How do you grip a protein surface where oily side chains lie among charges, amides and exposed backbone? A binder has to cover the nonpolar parts while offering hydrogen bonds to the polar groups it takes away from water. That is the problem posed by this site on excisionase from Lactobacillales, and our binder is a 120-residue nanobody.

Target sequence: MSKENEAEWVNKDGLIQRFEGLNRNTLNALLMEMRNNTEFHEYVINPTQRLVWINVEGFLKFLKWKAHERGY

Starting nanobody: QWQLVESGGGLVQAGGSLRLSCTASGFAVSDYQMAWYRQTAGNEREWVAFITRLGLTPYAKSVKGRFTISRDNAKNTVYLQMNSLKPEDTAVYYCATVETDGYGGNDYHWGQGTPVTVSS

Nothing here is measured in a lab: the structures and the effect of each swap are computed predictions. Residues are numbered sequentially along each chain, not by an antibody scheme.

In the starting model, the binder's framework residues Y37 and W47 meet target P47. Of the binder's three variable loops, CDR2 covers target W9, I45 and W53 and bonds with E42, while CDR3 reaches target M32, N46 and Q49. Each variant is compared with its parent, the best design so far.

## V98->I

Does V98->I compromise binding? Yes, predicted binding suffers. Binder V98, in CDR3, only grazes target N46. Isoleucine adds a single carbon, yet the variant cannot be placed on the target with confidence. Space may be tight here, though there are no new contacts to confirm it. Valine stays.

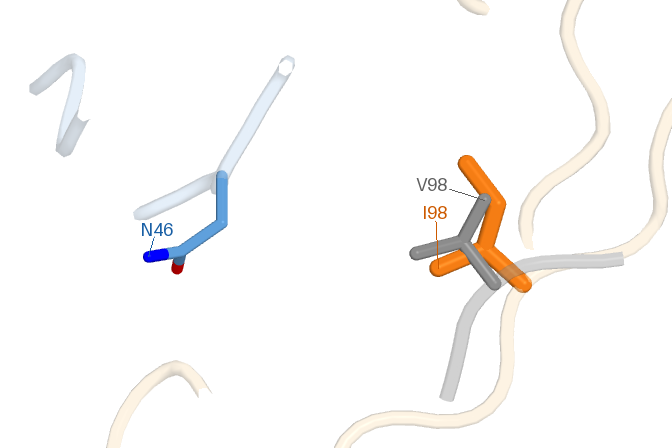
V98->I beside target N46, with the old side chain in gray, the new one in orange and the target's residues in blue. Throughout, dashed lines are the polar contacts of just the one model drawn; the text counts only contacts that most of the models share.

## G105->N

Is G105->N a swap that gains affinity? Yes, predicted affinity improves. The CDR3 glycine makes only slight contact with target Q49, whereas asparagine forms a hydrogen bond to it. Amides can both donate and accept such bonds, so this pairing plausibly outweighs the loss of a bond between binder R53 and target H41. This variant becomes the parent.

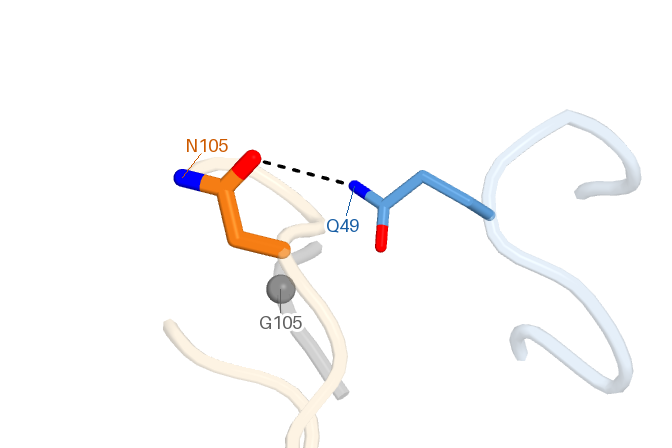
G105->N with target Q49.

## G102->A

Does the G102->A variant bind less well than the parent? No, it is predicted to bind about as well. This CDR3 position bonds to target R35 through its backbone, which alanine can do too. Elsewhere, binder R53 gains a salt bridge to target E42, while binder Y37 and L56 lose some packing. The swap is not kept.

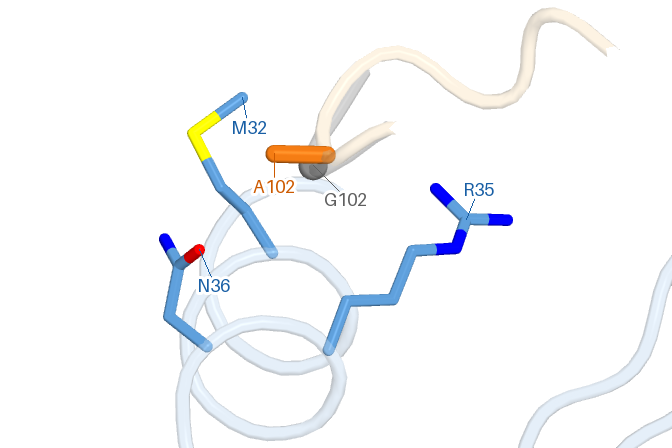
G102->A with target M32, R35 and N36.

## G102->P + Y103->D + N106->Q

Can you say whether the binder attaches better after G102->P + Y103->D + N106->Q? It is predicted to attach far less well. In the parent's CDR3, G102 bonds to target R35, Y103 rests against target M32, and N106 bonds to target N46 and Q49.

The variant has no reliable modelled placement. Proline restricts the backbone, aspartate replaces a ring with a charge, and glutamine moves an amide outward, but we cannot divide the blame. The parent stands.

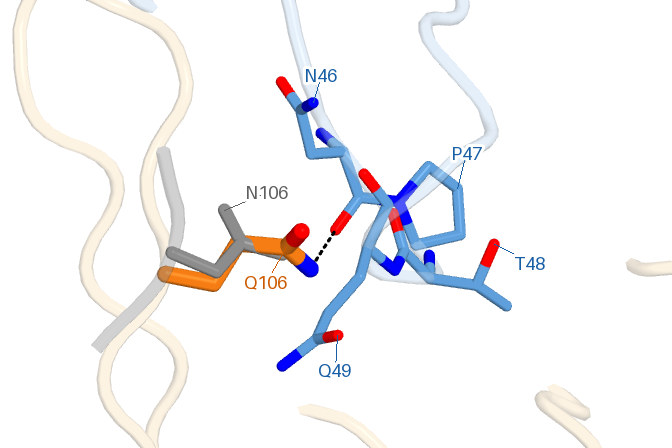
N106->Q, one of the three swaps, with target N46, P47, T48 and Q49.

## Y59->E

True or false: with Y59->E, the binder no longer binds as well as the parent? False; computed binding is about the same. Tyrosine and glutamate alike scarcely reach target W53 from this CDR2 position, which may explain why trading a ring for a charge matters so little. The parent keeps its tyrosine.

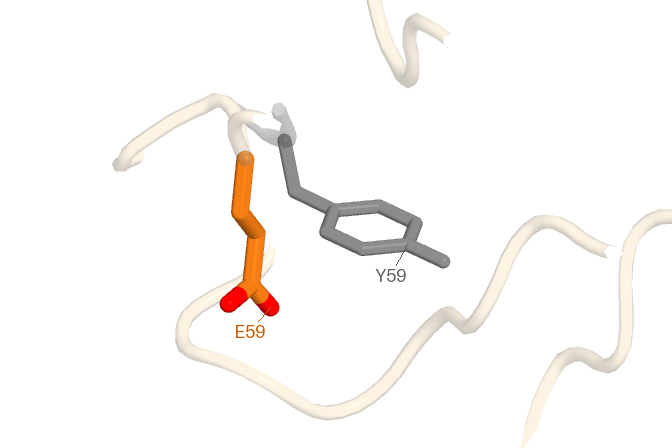
Y59->E, with no target residue near enough to be drawn.

## Y108->T

Does Y108->T compromise binding? No, binding is predicted to stay intact. Binder Y108, in CDR3, brushes target P47, T48 and Q49, and the smaller threonine makes no lasting contact. Some contacts elsewhere also go, including the bond from binder N105 to target Q49, so that bond appears dispensable here. The swap is not carried forward.

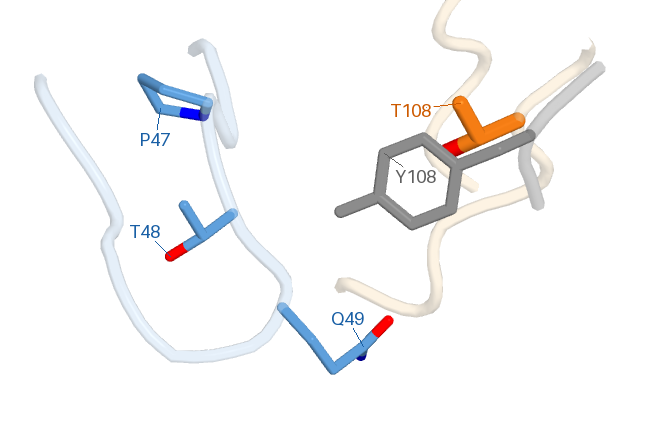
Y108->T with target P47, T48 and Q49.

## N106->Q

Is N106->Q alone a gain for affinity? No, it lowers predicted affinity. Binder N106 bonds to the backbone of target N46 and uses its own backbone to bond to target Q49. Glutamine, one carbon longer, instead leans on N46 and bonds to the backbone of Q49.

Binder G104 and N105 lose their bonds to the same target loop, although binder Y108 gains one. The extra length seems to disturb a close fit between the two loops, and the parent is retained.

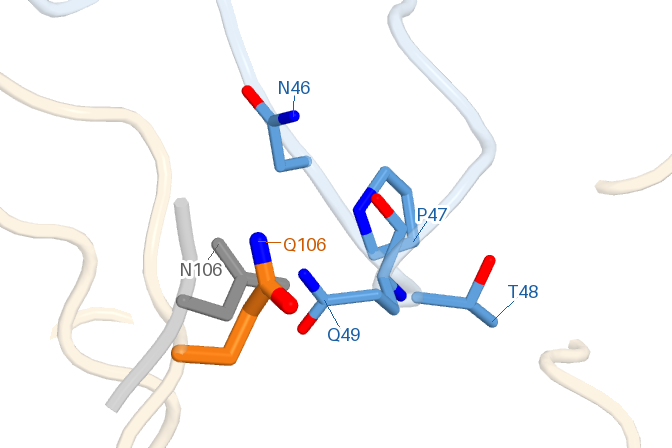
N106->Q with target N46, P47, T48 and Q49.

## Y103->V

Does the Y103->V variant bind less well than the parent? No, about as well in the prediction. The binder's tyrosine lies against the flexible, nonpolar side chain of target M32, which the shorter valine hardly reaches. That packing apparently contributes little, or the salt bridge gained between binder R53 and target E42 offsets its loss. Y103 stays.

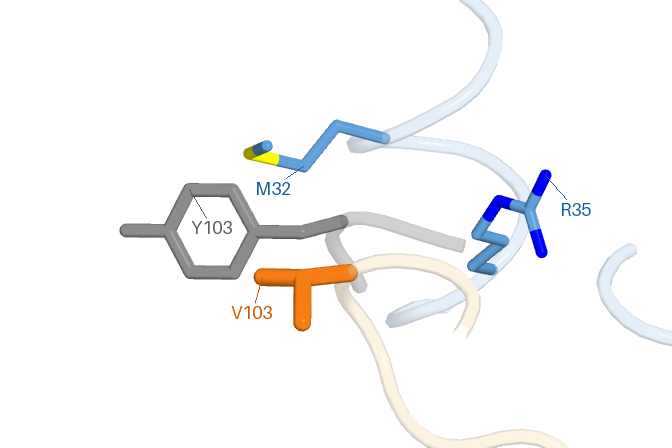
Y103->V with target M32 and R35.

## T52->V + G102->S

Would you expect better attachment after T52->V + G102->S? The modelled binder attaches less well. Binder T52, in CDR2, hydrogen-bonds to target E42; valine has a similar shape but no hydroxyl, and merely presses against it. Serine at binder 102 trades the backbone bond to target R35 for a bond to target N36.

Depriving a carboxylate of a polar partner is a plausible cost, but neither swap is tested alone. Both are dropped.

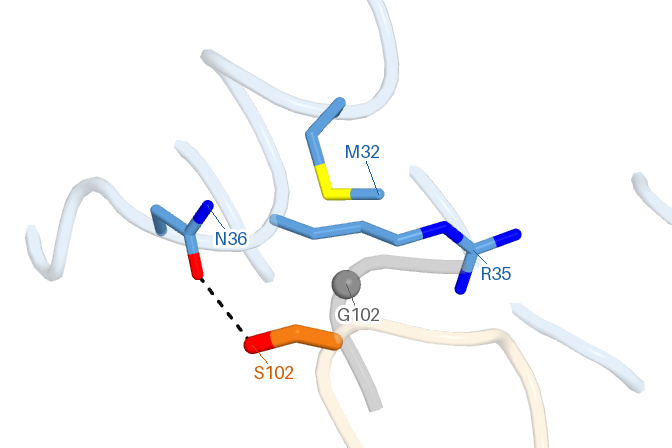
G102->S with target M32, R35 and N36.

## V98->S

True or false: with V98->S, binding falls below the parent's? True, and the predicted loss is large. The binder's valine has only a glancing contact with target N46, and the serine variant yields no trustworthy complex, so contacts do not explain the drop. Since both a larger nonpolar residue and a smaller polar one do worse, valine may be supporting the shape of CDR3. It remains.

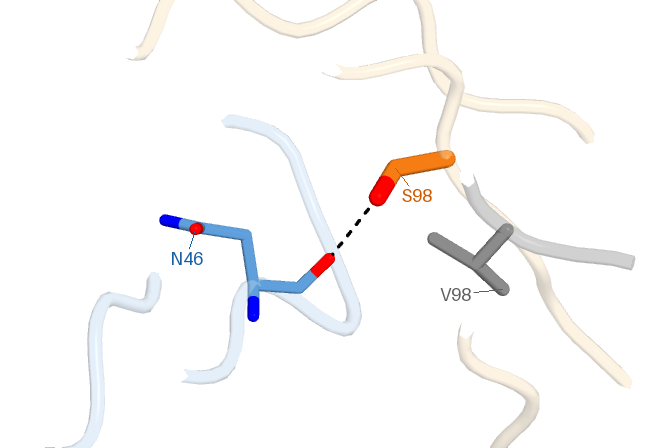
V98->S with target N46.

## T52->N + G102->A

Does T52->N + G102->A compromise binding? No, predicted binding holds about level. Where binder T52 bonds to target E42, asparagine bonds to that residue's backbone and also packs against it. Nearby, binder L54 loses its backbone bond to E42 but gains contact with target Y43, and binder A102 preserves the bond to target R35. It looks like an even exchange, and the parent is unchanged.

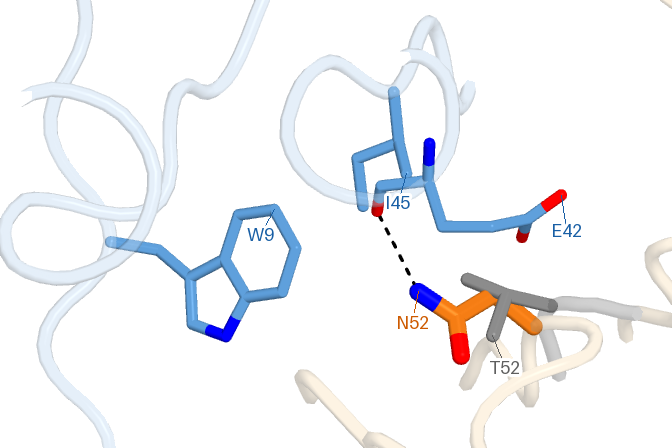
T52->N with target W9, E42 and I45.

## G102->W

Is G102->W an affinity-raising swap? No, computed affinity is about the same. Tryptophan keeps glycine's backbone bond to target R35 and adds packing against target M32 and N36. There is evidently room for a large ring beside this helix, but filling it brings no clear benefit. The swap is set aside.

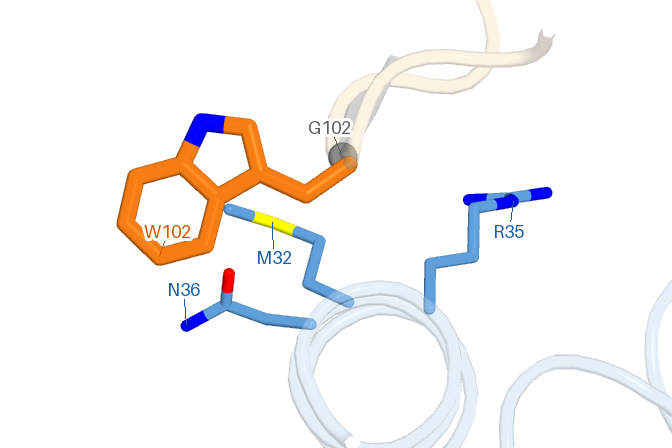
G102->W with target M32, R35 and N36.

## T52->N + N106->T

Does the T52->N + N106->T variant bind less well than the parent? No, it is predicted to bind better. Binder N52 again meets the backbone of target E42, a residue that also gains a hydrogen bond from Q33 in CDR1 and a salt bridge from binder R53. Threonine at binder 106 gives up the bond to target N46 but keeps the backbone bond to target Q49, while binder N105 loses its bond to Q49.

T52->N makes little difference alongside G102->A, which hints that the compact threonine matters, alone or in combination. Both swaps enter the new parent.

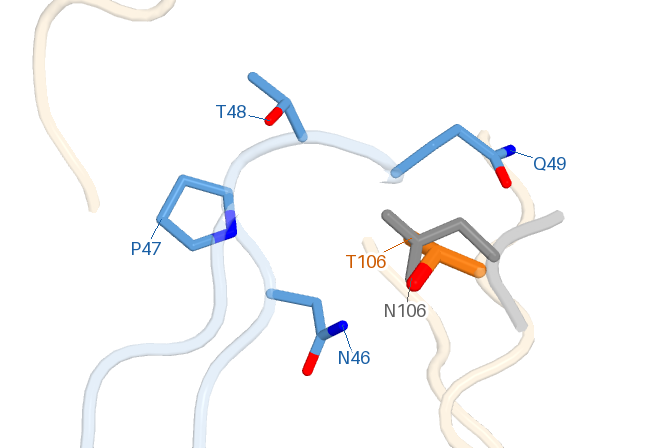
N106->T with target N46, P47, T48 and Q49.

## V98->T + Y103->V + G104->W

Can you tell whether the binder attaches better after V98->T + Y103->V + G104->W? It attaches far less well in the prediction. In the parent, V98 grazes target N46, Y103 lies on target M32, and the backbone of G104 bonds to N46. No dependable arrangement emerges for the variant.

Y103->V alone is tolerated in an earlier parent, so suspicion falls on altering the sensitive V98 or forcing tryptophan into a glycine's place. None of the three is kept.

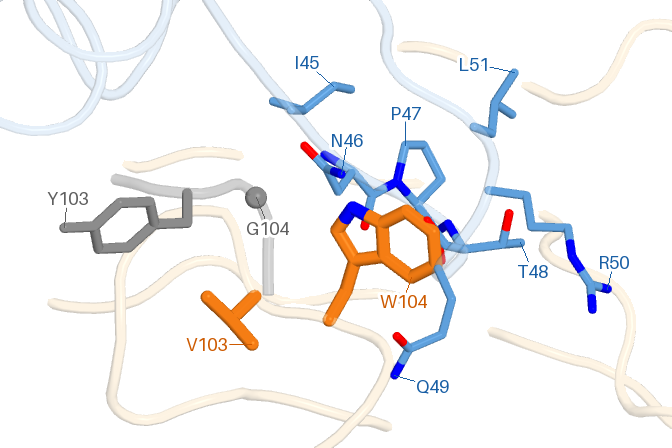
G104->W + Y103->V, with the variant laid onto the parent's pose beside target residues I45 to L51.

## Y59->L + G102->A + Y108->F

True or false: with Y59->L + G102->A + Y108->F, the binder falls short of the parent? False; predicted binding improves. Binder L59, like the tyrosine before it, hardly meets target W53, and A102 keeps the backbone bond to target R35. Binder Y108, which in this parent bonds to the backbone of target P47, becomes a phenylalanine resting against that proline.

Aromatic rings suit proline's nonpolar ring, so this contact may help, though no variant isolates it. All three swaps pass into the parent.

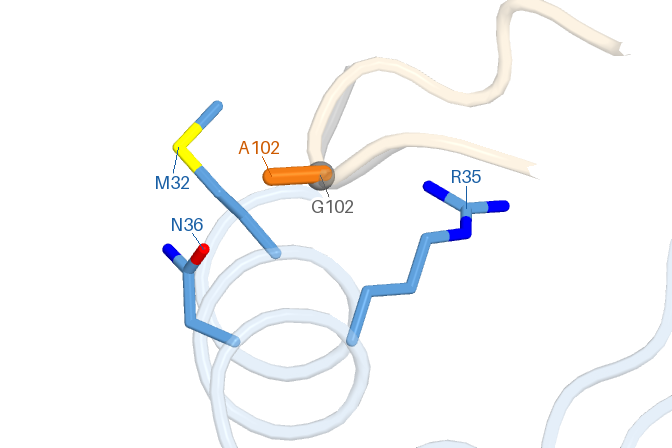
G102->A, one of the three swaps, with target M32, R35 and N36.

## N105->Y + T106->N

Does N105->Y + T106->N compromise binding? Yes, severely, according to the prediction. Binder N105 lightly touches target Q49, whereas tyrosine finds no stable contact. Asparagine at binder 106 regains its bond to the backbone of target N46, but loses threonine's packing there and the backbone bond to Q49.

Binder Y37 and F50 also lose packing against target P47, and W47 against target L51, suggesting a wider shift. Earlier parents accommodate N106, so the tyrosine or the combination may be responsible. Neither swap is kept.

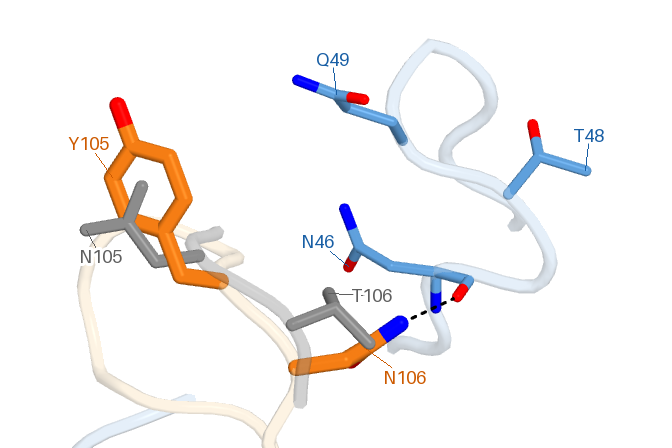
N105->Y + T106->N with target N46, T48 and Q49.

## A102->V

Does A102->V bring a gain in affinity? No, predicted affinity is essentially unchanged. Valine retains alanine's backbone bond to target R35 and adds packing against target M32, R35 and N36. As with tryptophan, more contact at this spot seems to earn little, and alanine stays.

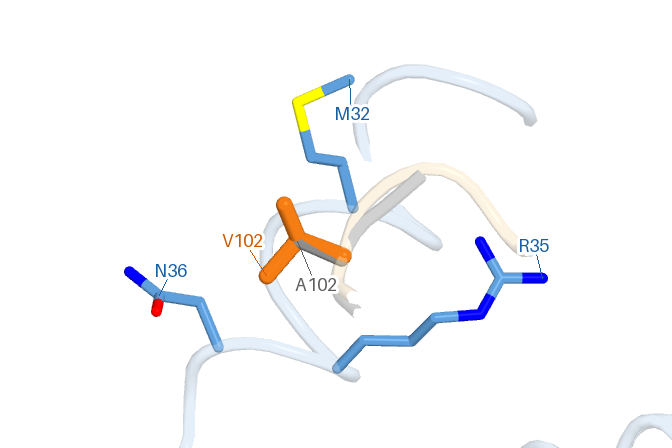
A102->V with target M32, R35 and N36.

## What this target asks of a binder

The best design carries T52->N + Y59->L + G102->A + G105->N + N106->T + Y108->F. It is predicted to bind far better than the starting nanobody, with moderate confidence in the modelled interface.

Final sequence: QWQLVESGGGLVQAGGSLRLSCTASGFAVSDYQMAWYRQTAGNEREWVAFINRLGLTPLAKSVKGRFTISRDNAKNTVYLQMNSLKPEDTAVYYCATVETDAYGNTDFHWGQGTPVTVSS

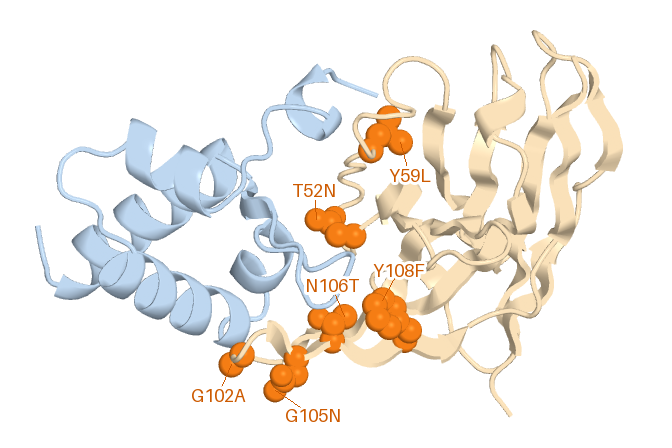
The whole final complex, with the target in pale blue, the binder in pale orange and the side chains that differ from the start as orange spheres.

The predictions favor a nonpolar center. Binder Y37, W47, F50 and F108 gather their rings around target P47, while binder L54, L56 and P58 between them cover target W9, Y43, I45 and W53. Most of these positions are never swapped, so their importance is inferred from contacts. Beside them, target E42 appears to want polar partners, supplied by binder Q33, N52 and the positively charged R53.

Along target N46 to Q49, the models favor compact CDR3 residues that allow backbone hydrogen bonding: glycine at binder 104, asparagine at 105 and threonine at 106, with valine retained at 98. Binder 59 and 103 seem more forgiving, and 102 accepts glycine, alanine, valine or tryptophan, all of which keep the backbone bond to target R35.

The same predictions argue against replacing binder V98 or lengthening 106 to glutamine. Less certainly, because the evidence comes from combined swaps, they discourage valine at 52, proline or serine at 102, aspartate at 103 and bulky aromatics at 104 or 105.